# Designing a minibinder for a bacterial nucleoside triphosphate pyrophosphatase

A leucine near the N terminus marks the binding site on this bacterial nucleoside triphosphate pyrophosphatase. It lies in a loop beside a helical surface of hydrophobic and charged residues. The binder has 64 residues and approaches with two helices.

Target sequence: MSLIQRNVVLASGSPYRKRLLEEAGVAFRVVVSHVDEDLHPHDEPHAYVRSLASRKAMAVVPSCPDALVIAADTICTWRGRIINKPADEADARRMIAEACDARLQRVITGVCVVDSRDMTTLSFAECSIVEMRPASAEQIDAYVRSGEPMGKCGALAIESSGSFVARYEGSYANIMGLPVERLLPVLLKLDA

Starting binder sequence: DDDDDEIEELKKRLRRLISIYRRIYREYKRRKRNGDDDDADDLKKLLKKIRKLIIKIIKRILRR

All structures and binding outcomes here are computational estimates, and none has been measured. Each trial changes the working design, the best binder so far.

## R31Q, D42Q and L53V

Do R31Q, D42Q and L53V weaken or strengthen binding? Prediction: they weaken it greatly, leaving no reliable pose.

In the starting binder, Arg31 and Asp42 form salt bridges with target Glu126 and Lys189, while Leu53 rests on target Leu3. Neutral glutamines cannot make those bridges, and valine has less reach. Any of these losses could matter.

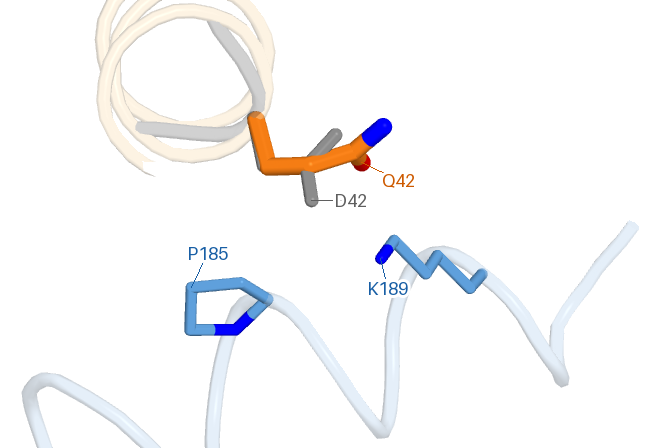
D42Q overlaid on the earlier pose near target Pro185 and Lys189, with the old side chain gray, the new one orange and target residues blue. The close-ups each come from a single predicted structure, whose polar contacts are dashed; a bond that most other predictions lack is treated as absent in the text.

## L46F and L53H

Do L46F and L53H strengthen binding? Prediction: no, it gets much weaker, and the pose is uncertain.

Binder Leu46 sits among target Leu3, Leu184, Pro185 and Leu188. Phenylalanine may crowd this hydrophobic patch, or polar histidine may be a poor replacement for Leu53 against target Leu3.

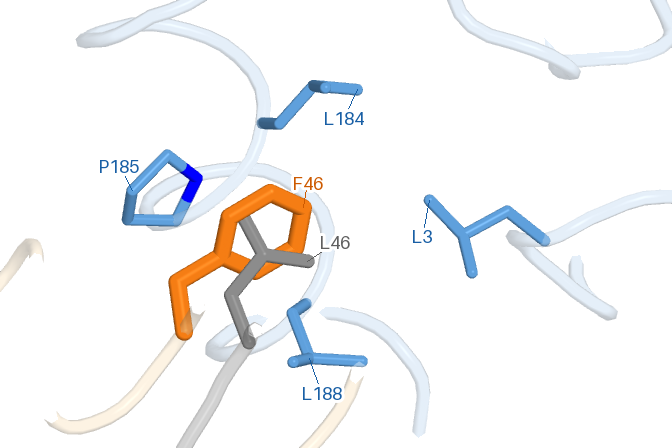
L46F beside target Leu3, Leu184, Pro185 and Leu188.

## L46V

Will L46V let the binder engage the target more strongly? Prediction: yes, more strongly.

Valine keeps the contacts with target Leu184, Pro185 and Leu188, although binder positions 46 and 53 both lose touch with target Leu3. Binder Ile24 now reaches target Leu184, suggesting that the smaller side chain lets the helices settle differently. L46V joins the working design.

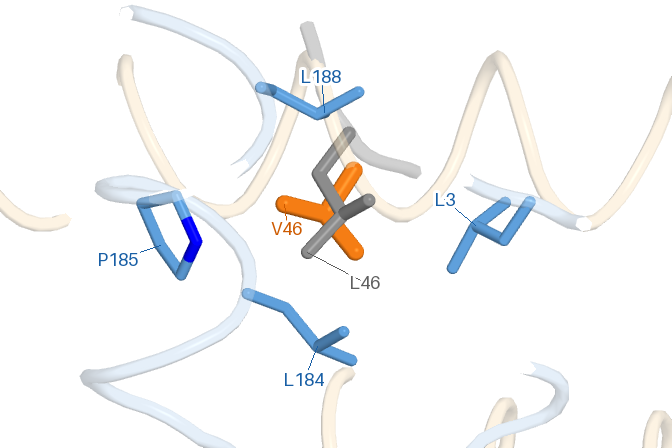
L46V beside target Leu3, Leu184, Pro185 and Leu188.

## V46M

Does V46M weaken or strengthen binding? Prediction: it weakens it sharply, and no dependable pose emerges.

Methionine is hydrophobic too, but longer and more flexible. The patch at target Leu184, Pro185 and Leu188 appears to prefer a compact, branched partner, so Val46 stays.

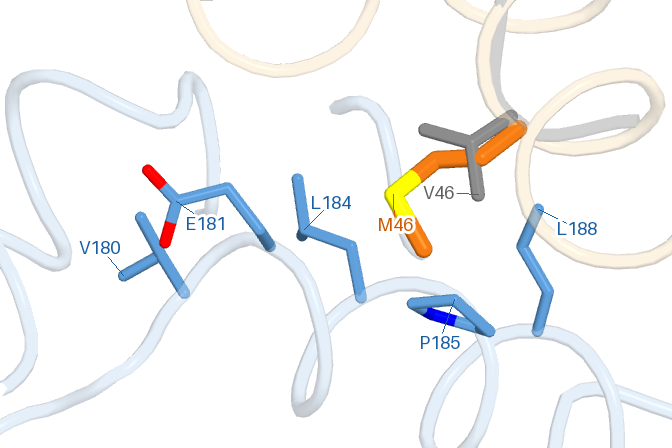
V46M overlaid on the earlier pose near target Leu184, Pro185 and Leu188.

## R16Q

Does R16Q strengthen binding? Prediction: no, it stays about the same.

Both arginine and glutamine only graze target Glu23, so the positive charge probably contributes little. Binder Leu53 meanwhile trades target Met1 for Leu3. The working design keeps Arg16.

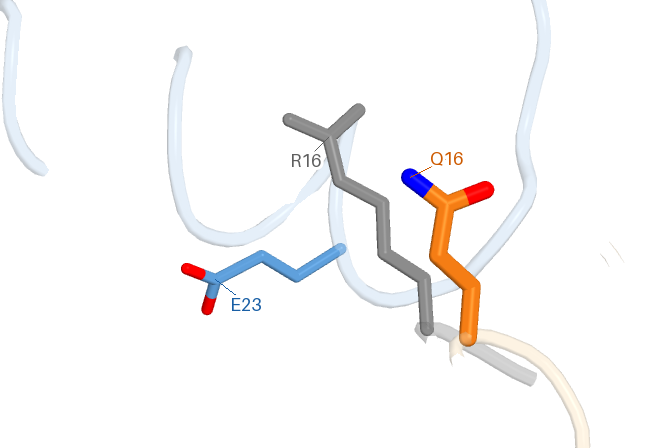
R16Q beside target Glu23.

## I20R

Will I20R let the binder engage the target more strongly? Prediction: no, far less strongly, with no trustworthy placement.

Binder Ile20 lies against target Ala24 and Leu184. Arginine would push a long, charged group into that nonpolar contact, a likely reason for the drop. Ile20 remains.

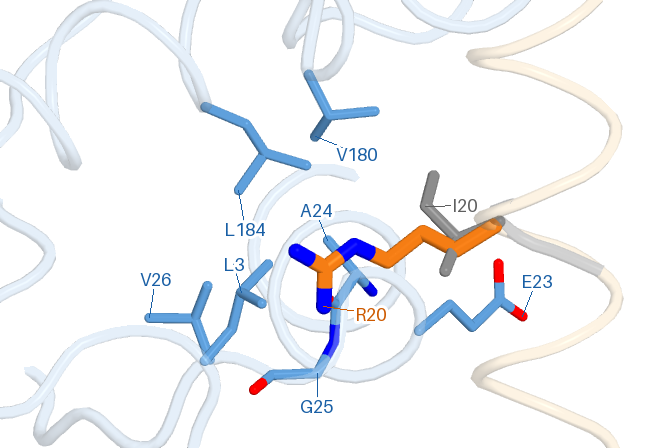
I20R overlaid on the earlier pose near target Ala24, Val180 and Leu184.

## K49R

Does K49R weaken or strengthen binding? Prediction: it strengthens it.

Like the lysine, binder Arg49 forms a hydrogen bond to the backbone of target Leu3 and a salt bridge with target Asp191. It gives up packing against target Leu3 and Leu188, while binder Leu53 regains Leu3. Arginine's broad guanidinium group may serve both polar partners better, though the contacts alone do not establish this. K49R is carried forward.

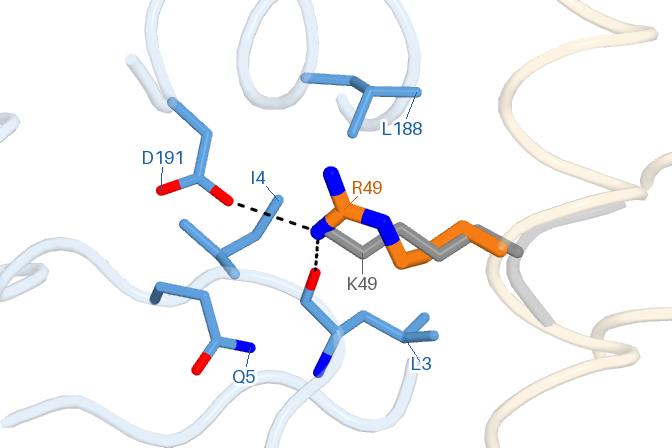
K49R beside target Leu3, Leu188 and Asp191.

## K56M

Does K56M strengthen binding? Prediction: no, it holds roughly steady.

Either side chain leans on target Met1. Lysine's hydrocarbon stem may already supply what methionine offers, and Lys56 stays.

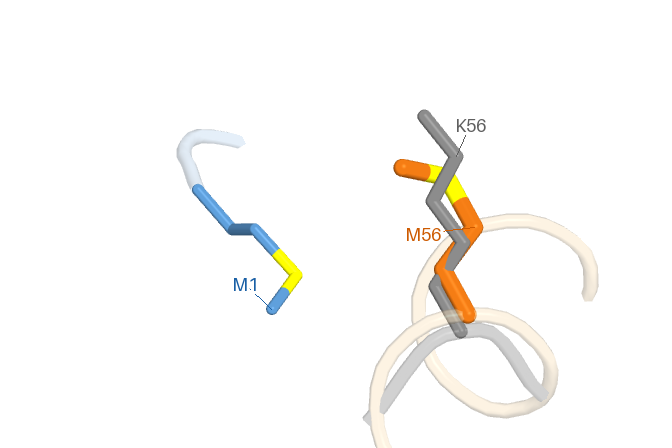
K56M beside target Met1.

## D42E and L43R

Will D42E and L43R let the binder engage the target more strongly? Prediction: no, much less strongly, and its position becomes doubtful.

Binder Asp42 pairs with target Lys189, and binder Leu43 covers target Pro185. Glutamate preserves the charge but extends its reach, while arginine brings charge to a nonpolar contact. Their effects cannot be separated here, and neither is kept.

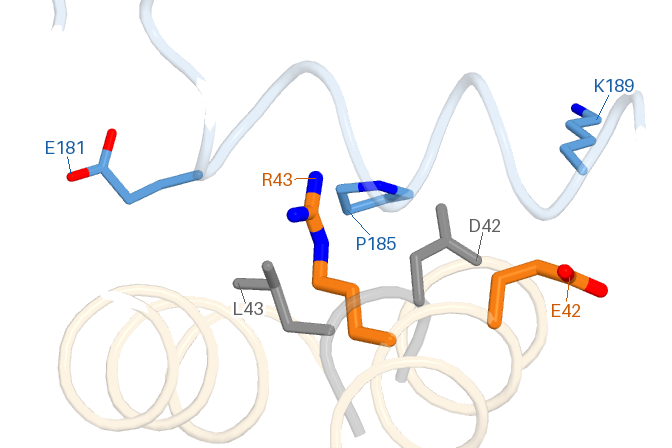
L43R and D42E near target Glu181, Pro185 and Lys189.

## R13F and I50L

Do R13F and I50L weaken or strengthen binding? Prediction: they strengthen it.

Binder Phe13 gives up arginine's hydrogen bond to the backbone of target Met1, but lies against both Met1 and Gly25. Binder Leu50 contacts target Leu3, as isoleucine did. Elsewhere, binder Asp42 and Arg49 gain packing against target Pro185 and Leu188, respectively, while Leu53 leaves target Met1. Better nonpolar fit may explain the gain, but the credit belongs to the pair, and both enter the working design.

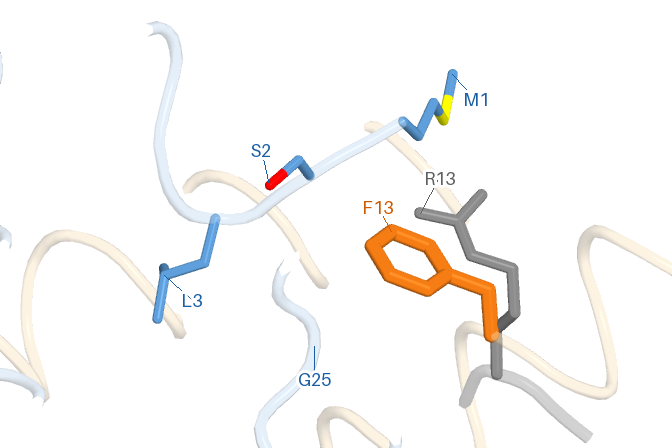
R13F beside target Met1, Ser2, Leu3 and Gly25.

## F13H

Does F13H strengthen binding? Prediction: no, it is about the same.

Histidine still packs against target Met1 and restores the backbone hydrogen bond, but loses target Gly25. Binder Leu53 also returns to Met1. These exchanges may balance, suggesting that either ring suits the position. Phe13 is retained.

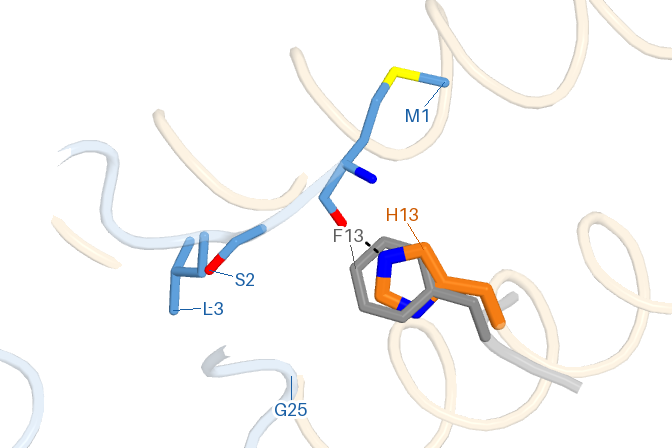
F13H beside target Met1 and Gly25.

## I20V, R31A and R49I

Will I20V, R31A and R49I let the binder engage the target more strongly? Prediction: no, far less strongly, without a credible pose.

Valine shortens the side chain facing target Ala24 and Leu184, and isoleucine cannot reproduce binder Arg49's polar links to target Leu3 and Asp191. Alanine removes a possible repulsion from target Arg182, but any benefit is hidden in the combined result. All three are dropped.

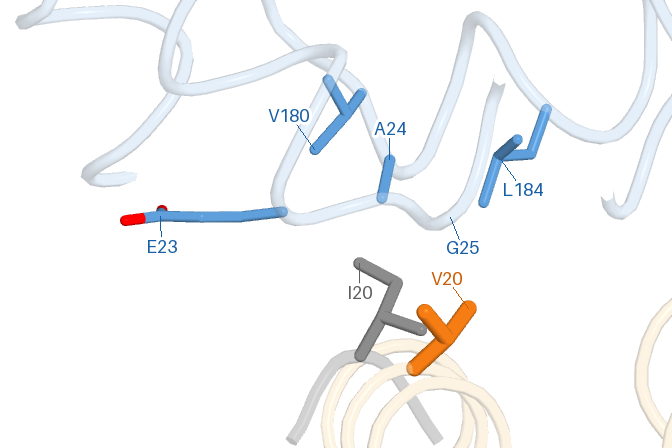
I20V near target Ala24, Val180 and Leu184.

## L43V and R49N

Do L43V and R49N weaken or strengthen binding? Prediction: they weaken it greatly, leaving the pose unresolved.

Asparagine is neutral and probably too short to span target Leu3 and Asp191. This again points to binder Arg49, although valine at 43 could also cover target Pro185 less well. The working design is unchanged.

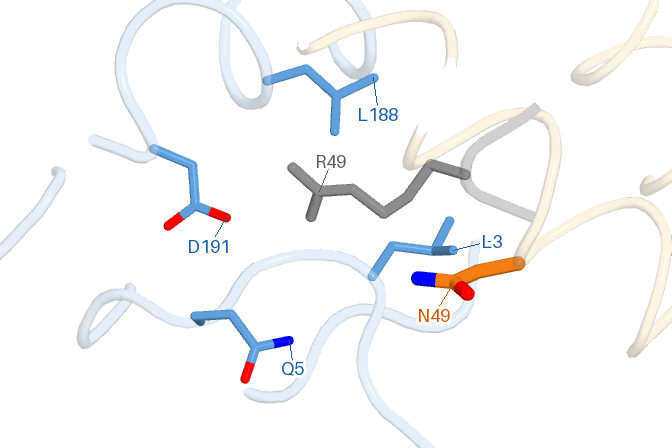
R49N near target Leu3, Leu188 and Asp191.

## R23F, E27V and I57V

Do R23F, E27V and I57V strengthen binding? Prediction: yes, it gets stronger.

Binder Phe23 and Val27 pack against target Glu181, as their charged predecessors did. Binder Val57 keeps its contact with target Met1, and Leu53 gains one. Glutamate has a nonpolar stem that hydrophobic groups can cover, and removing binder Glu27 may also ease repulsion. No single change is isolated, and all three are carried forward.

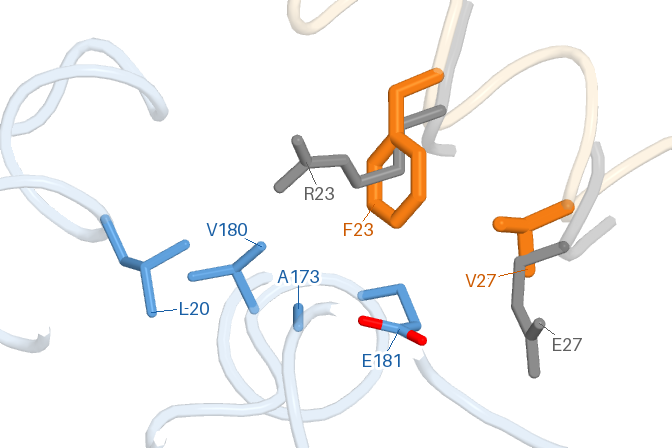
R23F and E27V near target Val180 and Glu181.

## L50F

Will L50F let the binder engage the target more strongly? Prediction: no, less strongly.

Phenylalanine keeps target Leu3 and adds Leu184, but binder Lys56 loses target Met1. The larger ring may shift the packing unfavorably despite its extra contact. Leu50 stays.

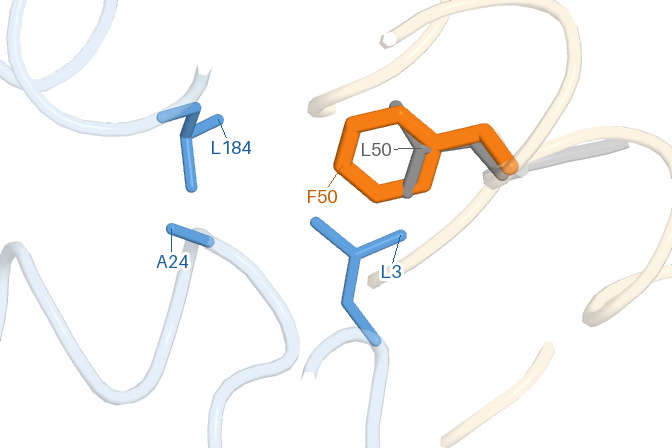
L50F beside target Leu3, Ala24 and Leu184.

## V27L

Does V27L weaken or strengthen binding? Prediction: it weakens it sharply, and the pose can no longer be trusted.

Binder Val27 rests on target Glu181. Leucine's bulkier tip might fit poorly, but the longer glutamate was accommodated earlier, so the contacts leave this drop unexplained. Val27 is kept.

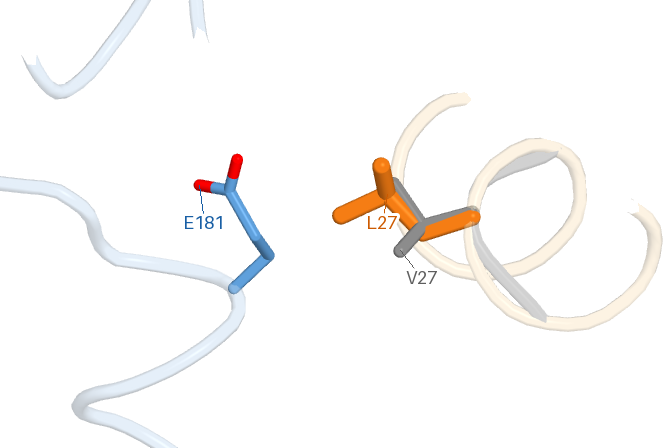
V27L overlaid on the earlier pose beside target Glu181.

## The final design

The best design carries R13F, R23F, E27V, L46V, K49R, I50L and I57V. It is predicted to bind far better than the starting binder, with a confidently modelled interface.

Final binder sequence: DDDDDEIEELKKFLRRLISIYRFIYRVYKRRKRNGDDDDADDLKKVLKRLRKLIIKVIKRILRR

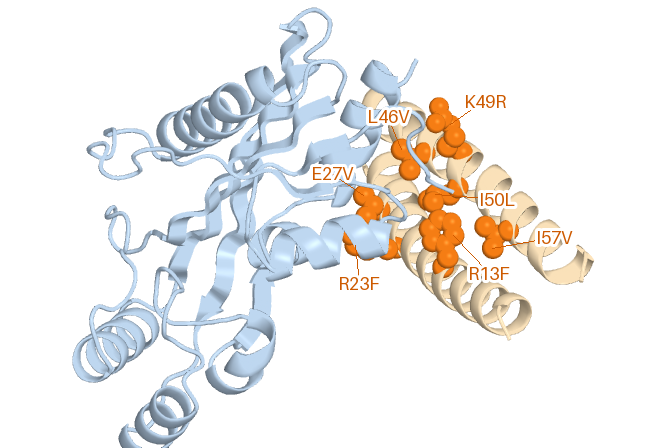
The final complex, with the target pale blue, the binder pale orange and side chains that differ from the start as orange spheres.

## What this target wants from a binder

The predictions favor closely sized hydrophobic side chains at the center: valine at binder position 46 against target Leu184, Pro185 and Leu188, isoleucine at 20 against target Ala24, and leucine at 50 against target Leu3. Binder Phe23, Ile24 and Val27 cover target Glu181. Around target Met1, phenylalanine or histidine serves at binder position 13, alongside Leu53 and Val57.

At the edge, they favor binder Arg49, linking the backbone of target Leu3 to Asp191. Binder Asp42 keeps its salt bridge with target Lys189, though it is never changed alone. Binder positions 16 and 56 each tolerate the one substitution tried.

The predictions argue against arginine at binder position 20, methionine at 46, phenylalanine at 50 and leucine at 27. Losing the positive charge at 49 also looks risky, though that evidence comes only from combined changes.